Binder edits against a MarR family DNA-binding transcriptional regulator

This site on a MarR family transcriptional regulator poses a problem of mixed charge. Its mostly helical surface sets several arginines and lysines among acidic and neutral polar side chains, with only a few hydrophobic ones. A binder has to cover that surface while making up for the water it strips from charged groups. All structures here are predictions, and the rankings are computed from their interfaces, not measured.

Target sequence: MNKQHNIVDLARELGRAISEMRTFMRQNLQVKIREQNVDITFELLEILGILFRKDGVNQQEIADVIVKDKSSMTYLIDNLEKRGMVERREDQNDRRSKLIYLTEKGRALEKELNPWIREMYEKATMGMEMNDLQVALSQIQKMNENLRKQ

Starting design, an 87-residue minibinder: GDEEAEKMYESLLERIWDNEEKLAEFAEDPGDDLRDEVLELTEKFYDIEDALINYKAEEGVNKERVEDLLKEFEEVEKEMNEVIRRR

Predicted structure:
């Protein structure tokens, strides 16, 4: 740790590093997606990633995770639905909301992409300790929480 | 859509991909003072690519949409060339 840094300067460096990591991840996956001629964008893949982990998520829950406004999220979900990757179903607990589910085609895509996504994260975490990654995760989550508040 | 618009779409997509690859090669060793600019340019090209592909999926290929994105792409391409030239 460098005592010459103040916390704001270090937080700016961390923010830049996070942006850099996202760009490298996008580059890595873009190459794989192009090679397999998969007609999907990184933005759409981010949404599918949430659904790969948990099916039957309402649109607002997805928007909150990806940090998108409602109209942008509707556009992207419509895009996935037109591609046959997802479908909307009525939420029995909230008739004003629909749940987003992966189709069979969406699940097939998950199986195709999963080895690439795993390989990418294995490369990214090479030489890292579990405990250090858990701390990084919690700290970034706390920063995100602070920014979401007024 | 329009067969001409489809050709414009494919041509623009190929040019975007070419520039993304060029930036990726440059990004391997851009120097400290250029790193932030390279990241911003890379994200701009990806955003144009995403928009181009998403518009096609939503509306079909639309000549006006492709032309608008082409203008945006050419501005980013010019900016990229200036950054590369300064090295």
């Amino acid at each position: 740790m460098n005592k010459q840094h103040n916390i704001v300067d270090l937080a700016r460096e961390l923010g830049r590093a996070i942006s850099e990591m996202r760009t490298f991840m996008r580059q890595n996956l873009q190459v794989k997606i192009r090679e397999q001629n998969v007609d999907i964008t990184f933005e759409l893949l981010e949404i599918l990633g949430i659904l790969f982990r948990k099916d039957g998520v309402n649109q607002q829950e997805i928007a909150d995770v990806i940090v998108k406004d409602k109209s942008s999220m509707t556009y992207l979900i419509d895009n996935l639905e037109k591609r046959g990757m997802v479908e909307r179903r009525e939420d029995q607990n909230d008739r004003r909301s629909k749940l987003i589910y992966l189709t069979e085609k969406g699940r097939a895509l998950e199986k195709e992409l999963n080895p690439w996504i795993r390989e990418m994260y294995e490369k990214a975490t090479m030489g890292m300790e579990m405990n250090d990654l858990q701390v990084a995760l919690s700290q970034i989550q706390k920063m995100n929480e602070n920014l979401r508040k007024q | 859509g329009d067969e001409e618009a489809e050709k414009m779409y494919e041509s623009l997509l190929e040019r975007i991909w070419d520039n993304e690859e060029k930036l990726a090669e440059f990004a391997e060793d851009p120097g400290d003072d250029l790193r932030d600019e390279v990241l911003e340019l890379t994200e701009k090209f990806y955003d144009i690519e995403d928009a181009l592909i998403n518009y096609k999926a939503e509306e079909g290929v639309n000549k006006e949409r492709v032309e608008d994105l082409l203008k945006e792409f050419e501005e980013v391409e010019k900016e990229m060339n200036e950054v590369i030239r300064r090295r």

The starting binder meets the target mainly through its second helix, which runs from target R16 and E20, past R26 and T41, to Y75 and K82. Its first helix reaches target R34. Both chains have an E20 and an E43, so the chain matters when reading those names. Every edit is to the binder, and each variant is compared with the parent, the best design up to that point.

1. Y46V/D47E/E49Q ranks worse and is dropped. In the parent, Y46 lies against target R26 and Q27, D47 forms a salt bridge with target R26, and E49 engages target Q30 and R34. The edits shrink the aromatic side chain, lengthen one acid and neutralize another. The variant has no reliable predicted placement, so its contacts are unknown and no single edit can be blamed.

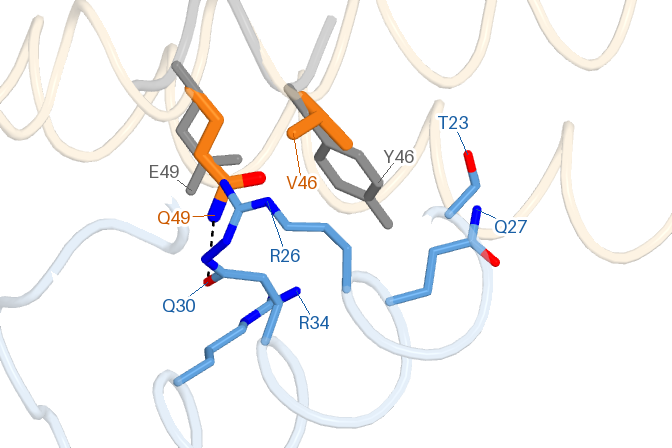
Y46V and E49Q near target R26, Q27, Q30 and R34, with old side chains in gray, new ones in orange and target residues in blue. Dashes in these pictures mark polar contacts in a single prediction; some don't hold up in repeat predictions, and the text doesn't count them.

2. With E20P, the ranking is about the same, and the parent stays. Binder E20 has a salt bridge to target R34, which the proline only grazes. Elsewhere, binder D50, I53 and N54 gain hydrogen bonds, while Y55 loses contact with target Y75. Either the salt bridge contributes little or these shifts offset its loss.

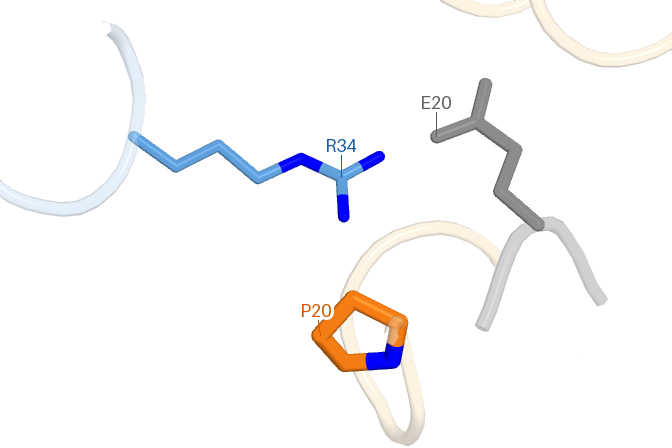
E20P beside target R34, with the old binder laid onto the new pose.

3. E43Y/D50F/N54Q ranks worse than the parent and is set aside. Binder E43 pairs with target R22 and R26, D50 also pairs with R26, and N54 hydrogen-bonds to target T41. Exchanging both acids for aromatic rings plausibly leaves R26 short of countercharge. The new pose is too uncertain to confirm this, and the longer amide at 54 could also contribute.

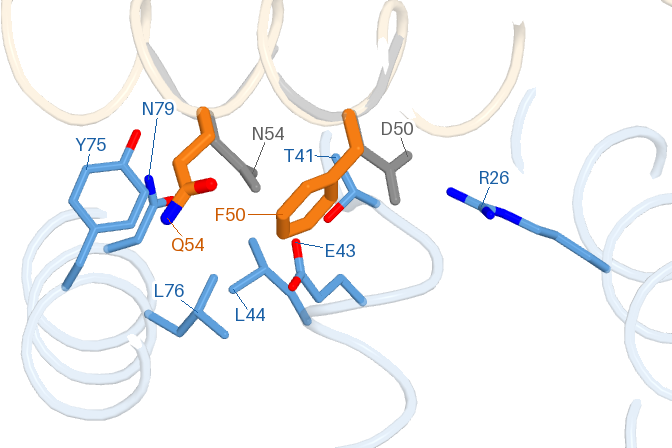
D50F and N54Q near target R26, T41, E43 and Y75, with the variant laid onto the earlier design's pose.

4. The single edit R35T ranks worse and is not kept. Binder R35 forms a salt bridge with target E20 but also sits near the like charge of target R16. Threonine removes both the attraction and the repulsion, and the complex is no longer modelled with confidence. The salt bridge may outweigh the repulsion, or the helix may suffer from a branched residue that favors it less.

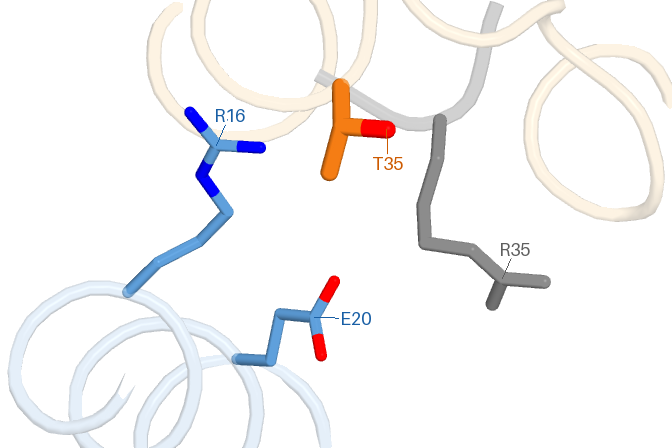
R35T beside target R16 and E20.

5. E58L ranks better and becomes the parent. The glutamate rests against target Y75 and K82, with its charge close to that of target D78. Leucine keeps those contacts and a backbone hydrogen bond with K82, and it also fits against D78 and N79. The likely benefit is that a nonpolar side chain covers the tyrosine ring and nearby side-chain stems without repelling D78. Elsewhere, binder D50 gains contact with target E43, and N54 stops lying against target Y75.

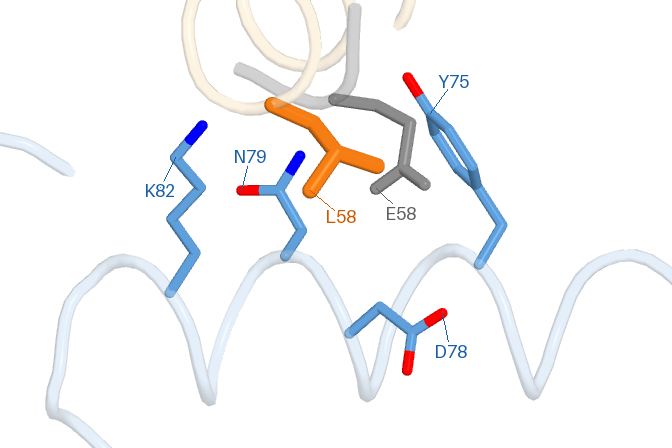
E58L among target Y75, D78, N79 and K82.

6. E49T/A57V/L58K ranks far worse, so the parent stands. The edits remove the acid that pairs with target R34, enlarge an alanine that just reaches target N79, K82 and R83, and put a charge in place of the new leucine. Lysine could pair with target D78, but it could equally be repelled by K82. No dependable pose emerges to separate these effects.

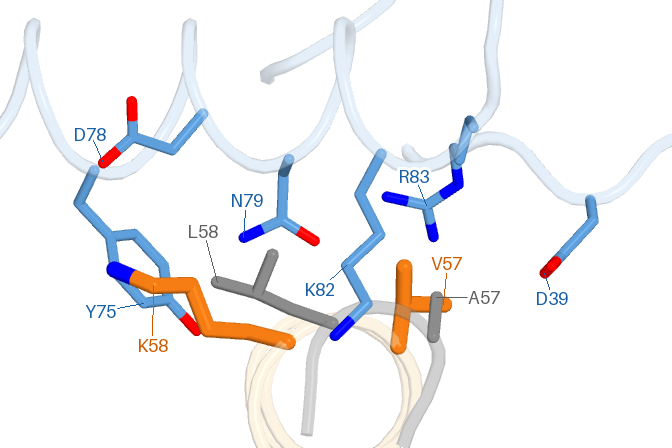
L58K and A57V near target Y75, D78, N79, K82 and R83.

7. For E20W/Y55F, the ranking is far worse, and neither edit is kept. In the parent, binder E20 pairs with target R34 and Y55 leans on target Y75. Since proline at 20 leaves the ranking level, loss of the salt bridge seems an incomplete explanation. The bulk of tryptophan or the missing hydroxyl at 55 may matter, but the variant's placement is too doubtful to say.

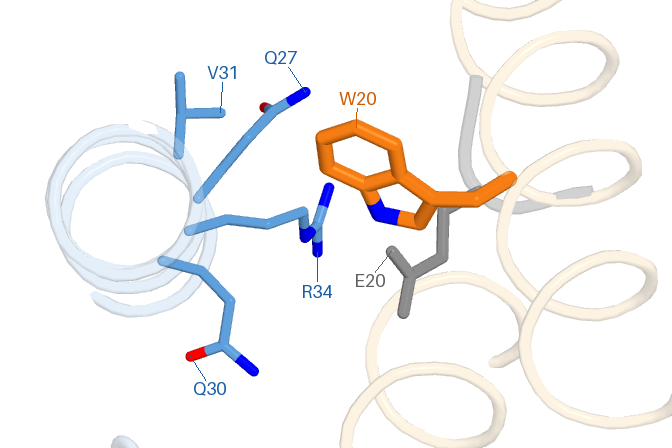
E20W near target Q27, Q30, V31 and R34.

8. N54T alone ranks far worse and is discarded. In this parent, N54 hydrogen-bonds to target T41, E43 and R83, makes a backbone hydrogen bond with N79, and nestles against L44. An asparagine amide can donate and accept hydrogen bonds in several directions, which the shorter, branched threonine probably cannot reproduce. The variant yields no trustworthy pose. The earlier variant with glutamine here also ranks worse, though with other edits present, so exact reach may matter as well as polarity.

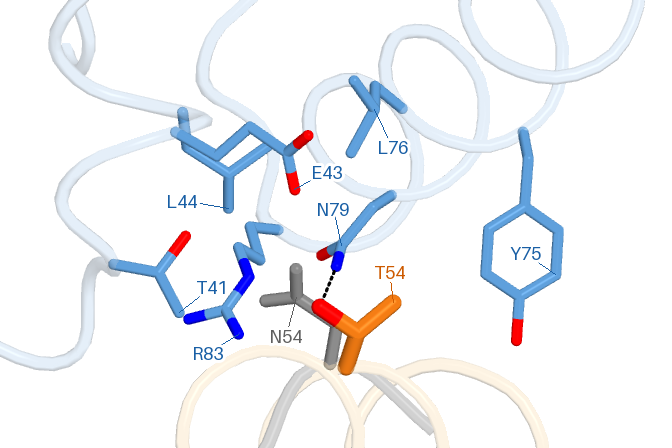
N54T among target T41, E43, L44, N79 and R83.

9. E20K ranks worse and leaves the parent in place. It turns the binder's partner for target R34 into a like charge, and the prediction no longer settles on a clear pose. Repulsion is a reasonable inference. Across the variants at this position, compact, neutral proline is tolerated, whereas those with a long cation or a large ring rank worse.

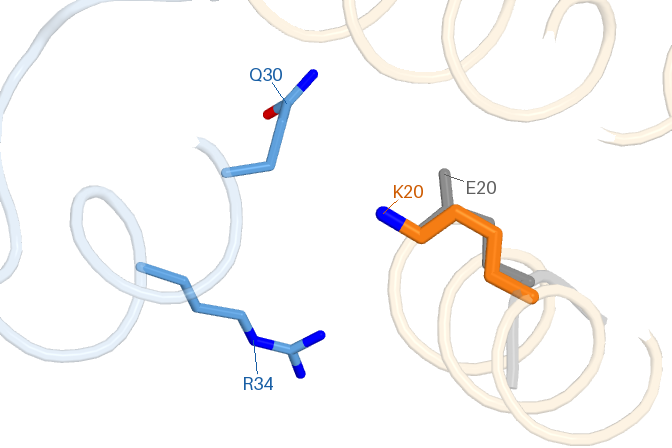
E20K near target Q30 and R34.

10. L39N/E43Y/D50M ranks far worse and is not carried forward. Binder L39 covers target S19, E20 and T23, while binder E43 and D50 both form salt bridges with target R26. D50 also hydrogen-bonds to the backbone of target E43. The edits make a nonpolar contact polar and again remove both acids. Either change could be costly, and the unresolved pose cannot distinguish them.

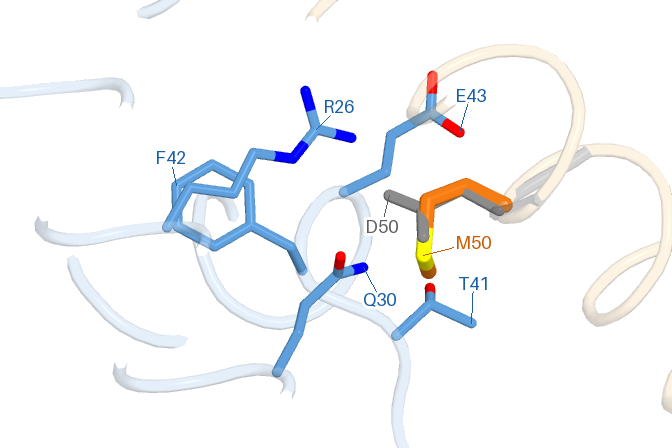
D50M near target R26, Q30, T41, F42 and E43, with the variant laid onto the earlier design's pose.

11. The combination Y46E/D50F/E59N ranks far worse and is dropped. The parent's Y46 spreads across target R26, Q27 and Q30, D50 pairs with R26, and E59 only brushes target Y75. In effect, the ring and the acid trade places. This suggests that their positions matter more than simply having both near R26, although the variant lacks a credible pose and no edit is isolated.

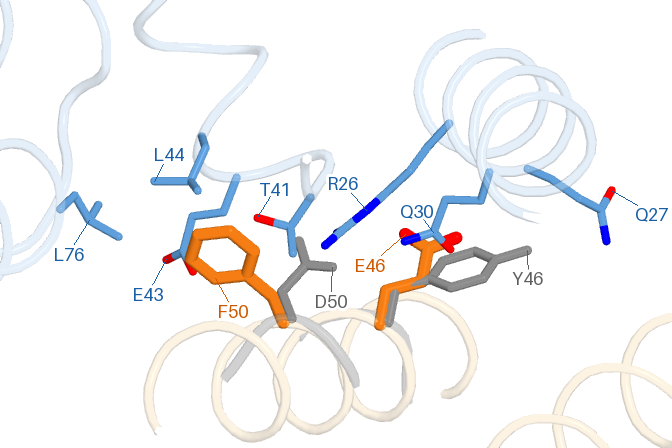
D50F and Y46E near target R26, Q27, Q30 and T41, with the variant laid onto the earlier design's pose.

12. E43D ranks better and is carried forward. The shorter acid keeps the salt bridge to target R26 and the hydrogen bond to target T23, and it now sits snugly against T23, but it gives up target R22. Binder Y46 loses its backbone hydrogen bond with R26, and Y55 loses contact with target Y75. The closer fit at T23 may help, but the contacts do not clearly explain the gain.

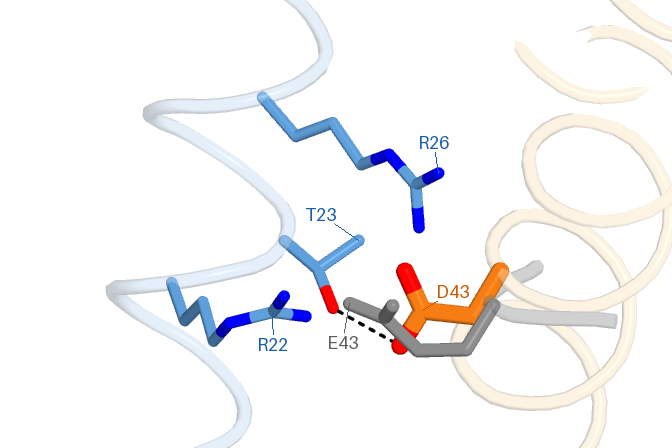
E43D beside target R22, T23 and R26.

13. E21D/D43E ranks better again and takes over as the parent. Binder E21 has no steady target contact, whereas D21 forms a salt bridge with target R34, which binder E49 ceases to pair with. The restored glutamate at 43 makes the same contacts with target T23 and R26 as the aspartate. This variant differs from the parent established in variant 5 only by E21D, which points to that edit as useful. Perhaps the shorter acid presents its charge to R34 at a better angle.

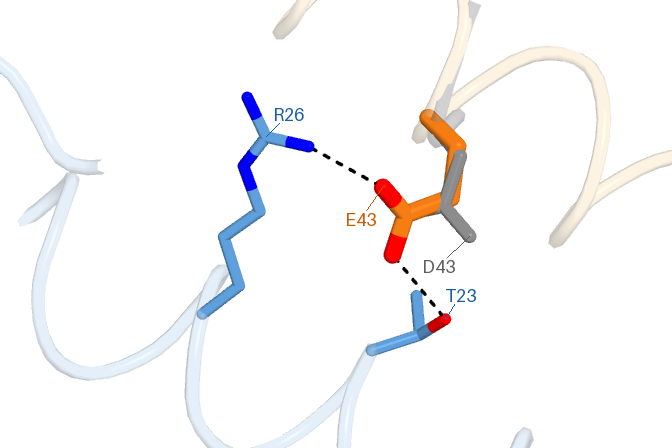
D43E beside target T23 and R26.

14. A24E/D50E/A57W ranks worse, and the parent is retained. Binder E24 makes fuller contact with target Q27 than alanine does. E50 keeps the salt bridge to target R26 and adds contacts with Q30 and F42, while remaining near the like charge of target E43. W57 lies against target D39, K82 and R83 and hydrogen-bonds to D39. These added contacts do not explain the decline. Crowding or the cost of burying charged groups might, but a broader interface is evidently no guarantee of a better ranking.

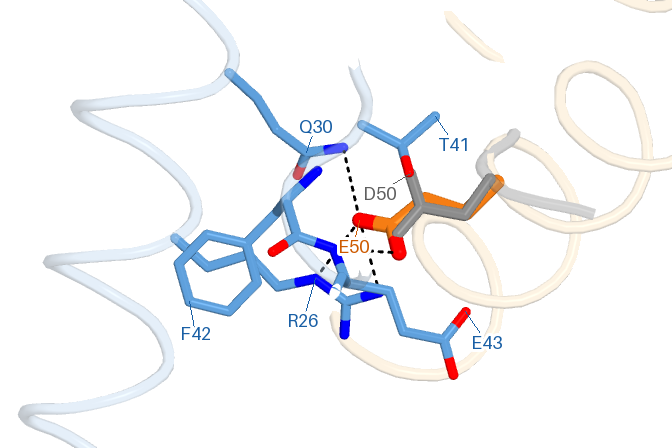
D50E among target R26, Q30, T41, F42 and E43.

15. Y46F/I53K/V76T ranks better, and all three edits pass into the parent. F46 covers target R26, Q27 and Q30 as tyrosine does, so the hydroxyl appears dispensable. K53 rests against target T41 as isoleucine does, and position 76, on the third helix, makes no steady target contact with either side chain. Binder A57 gains contact with target R83. So little changes at the interface that the cause is unclear, and no one edit can take the credit.

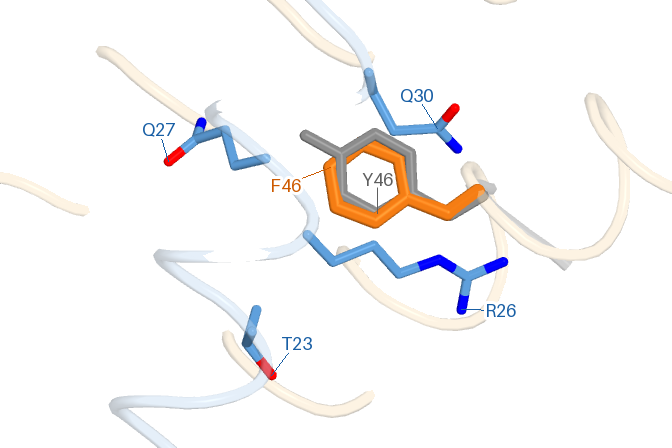
Y46F beside target T23, R26, Q27 and Q30.

16. D32E ranks about the same and is not adopted. Neither acid at this position on the binder's second helix has a lasting contact with the target. An edit that keeps the charge and adds only a methylene outside the interface would be expected to matter little.

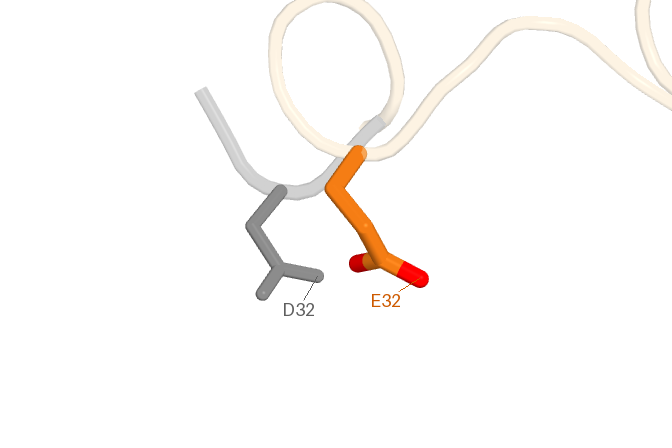
D32E, with no target residue close enough to be drawn.

17. A27I/N81K ranks level with the parent, which stays. Neither position, on the binder's first and third helices respectively, makes steady contact with the target before or after. Elsewhere, binder D36 comes near the like charge of target E20, and binder T42 loses contact with target T23, with no clear net effect.

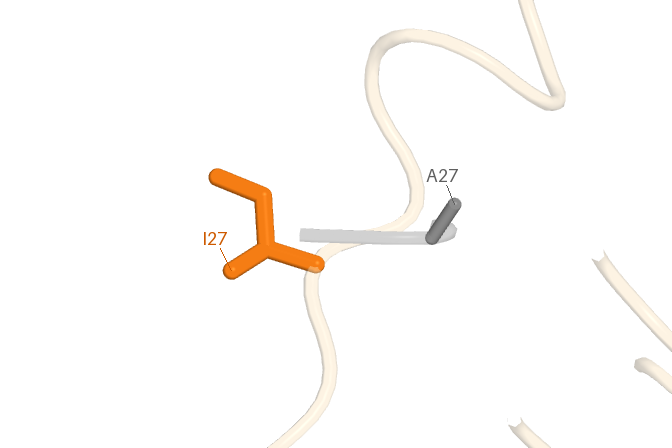
A27I, with no target residue close enough to be drawn.

The best design overall is variant 15, which carries E21D/Y46F/I53K/E58L/V76T relative to the start. It ranks far better than the starting design, and its interface is predicted with confidence.

Final sequence: GDEEAEKMYESLLERIWDNEDKLAEFAEDPGDDLRDEVLELTEKFFDIEDALKNYKALEGVNKERVEDLLKEFEETEKEMNEVIRRR

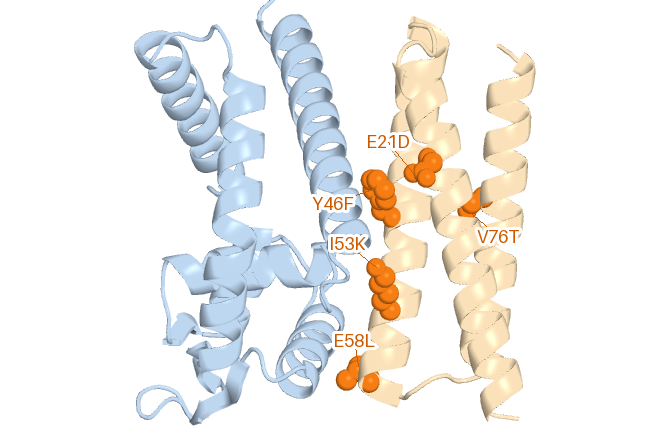
The whole final complex, with the target in pale blue, the binder in pale orange and the side chains that differ from the start as orange spheres.

The predictions favor a binder that meets this target's central arginines with acids. In the final model, binder E43, D47 and D50 surround target R26, and binder E43 also reaches target R22 and T23. Either glutamate or aspartate serves at 43. Every variant that replaces D50 ranks worse, though always with other edits present. At target R34, the favored arrangement is an aspartate at binder position 21, alongside the contact from W17.

Around these charges, the models favor leucine at 39 against target T23, an aromatic ring at 46 across target R26, Q27 and Q30, and asparagine at 54 to hydrogen-bond with target T41 and R83. At 58 they prefer leucine to glutamate against target Y75, D78 and K82. The preferences at 54 and 58 rest on single edits, while those at 39 and 46 are inferred from combinations.

The predictions argue against threonine at binder position 35 or 54, and against lysine at 20, facing target R34. With less certainty, they also discourage replacing the acids around target R26 with uncharged bulk, or enlarging A57. Adding contacts does not reliably improve the computed ranking, and the variants that edit only positions outside the interface leave it about the same.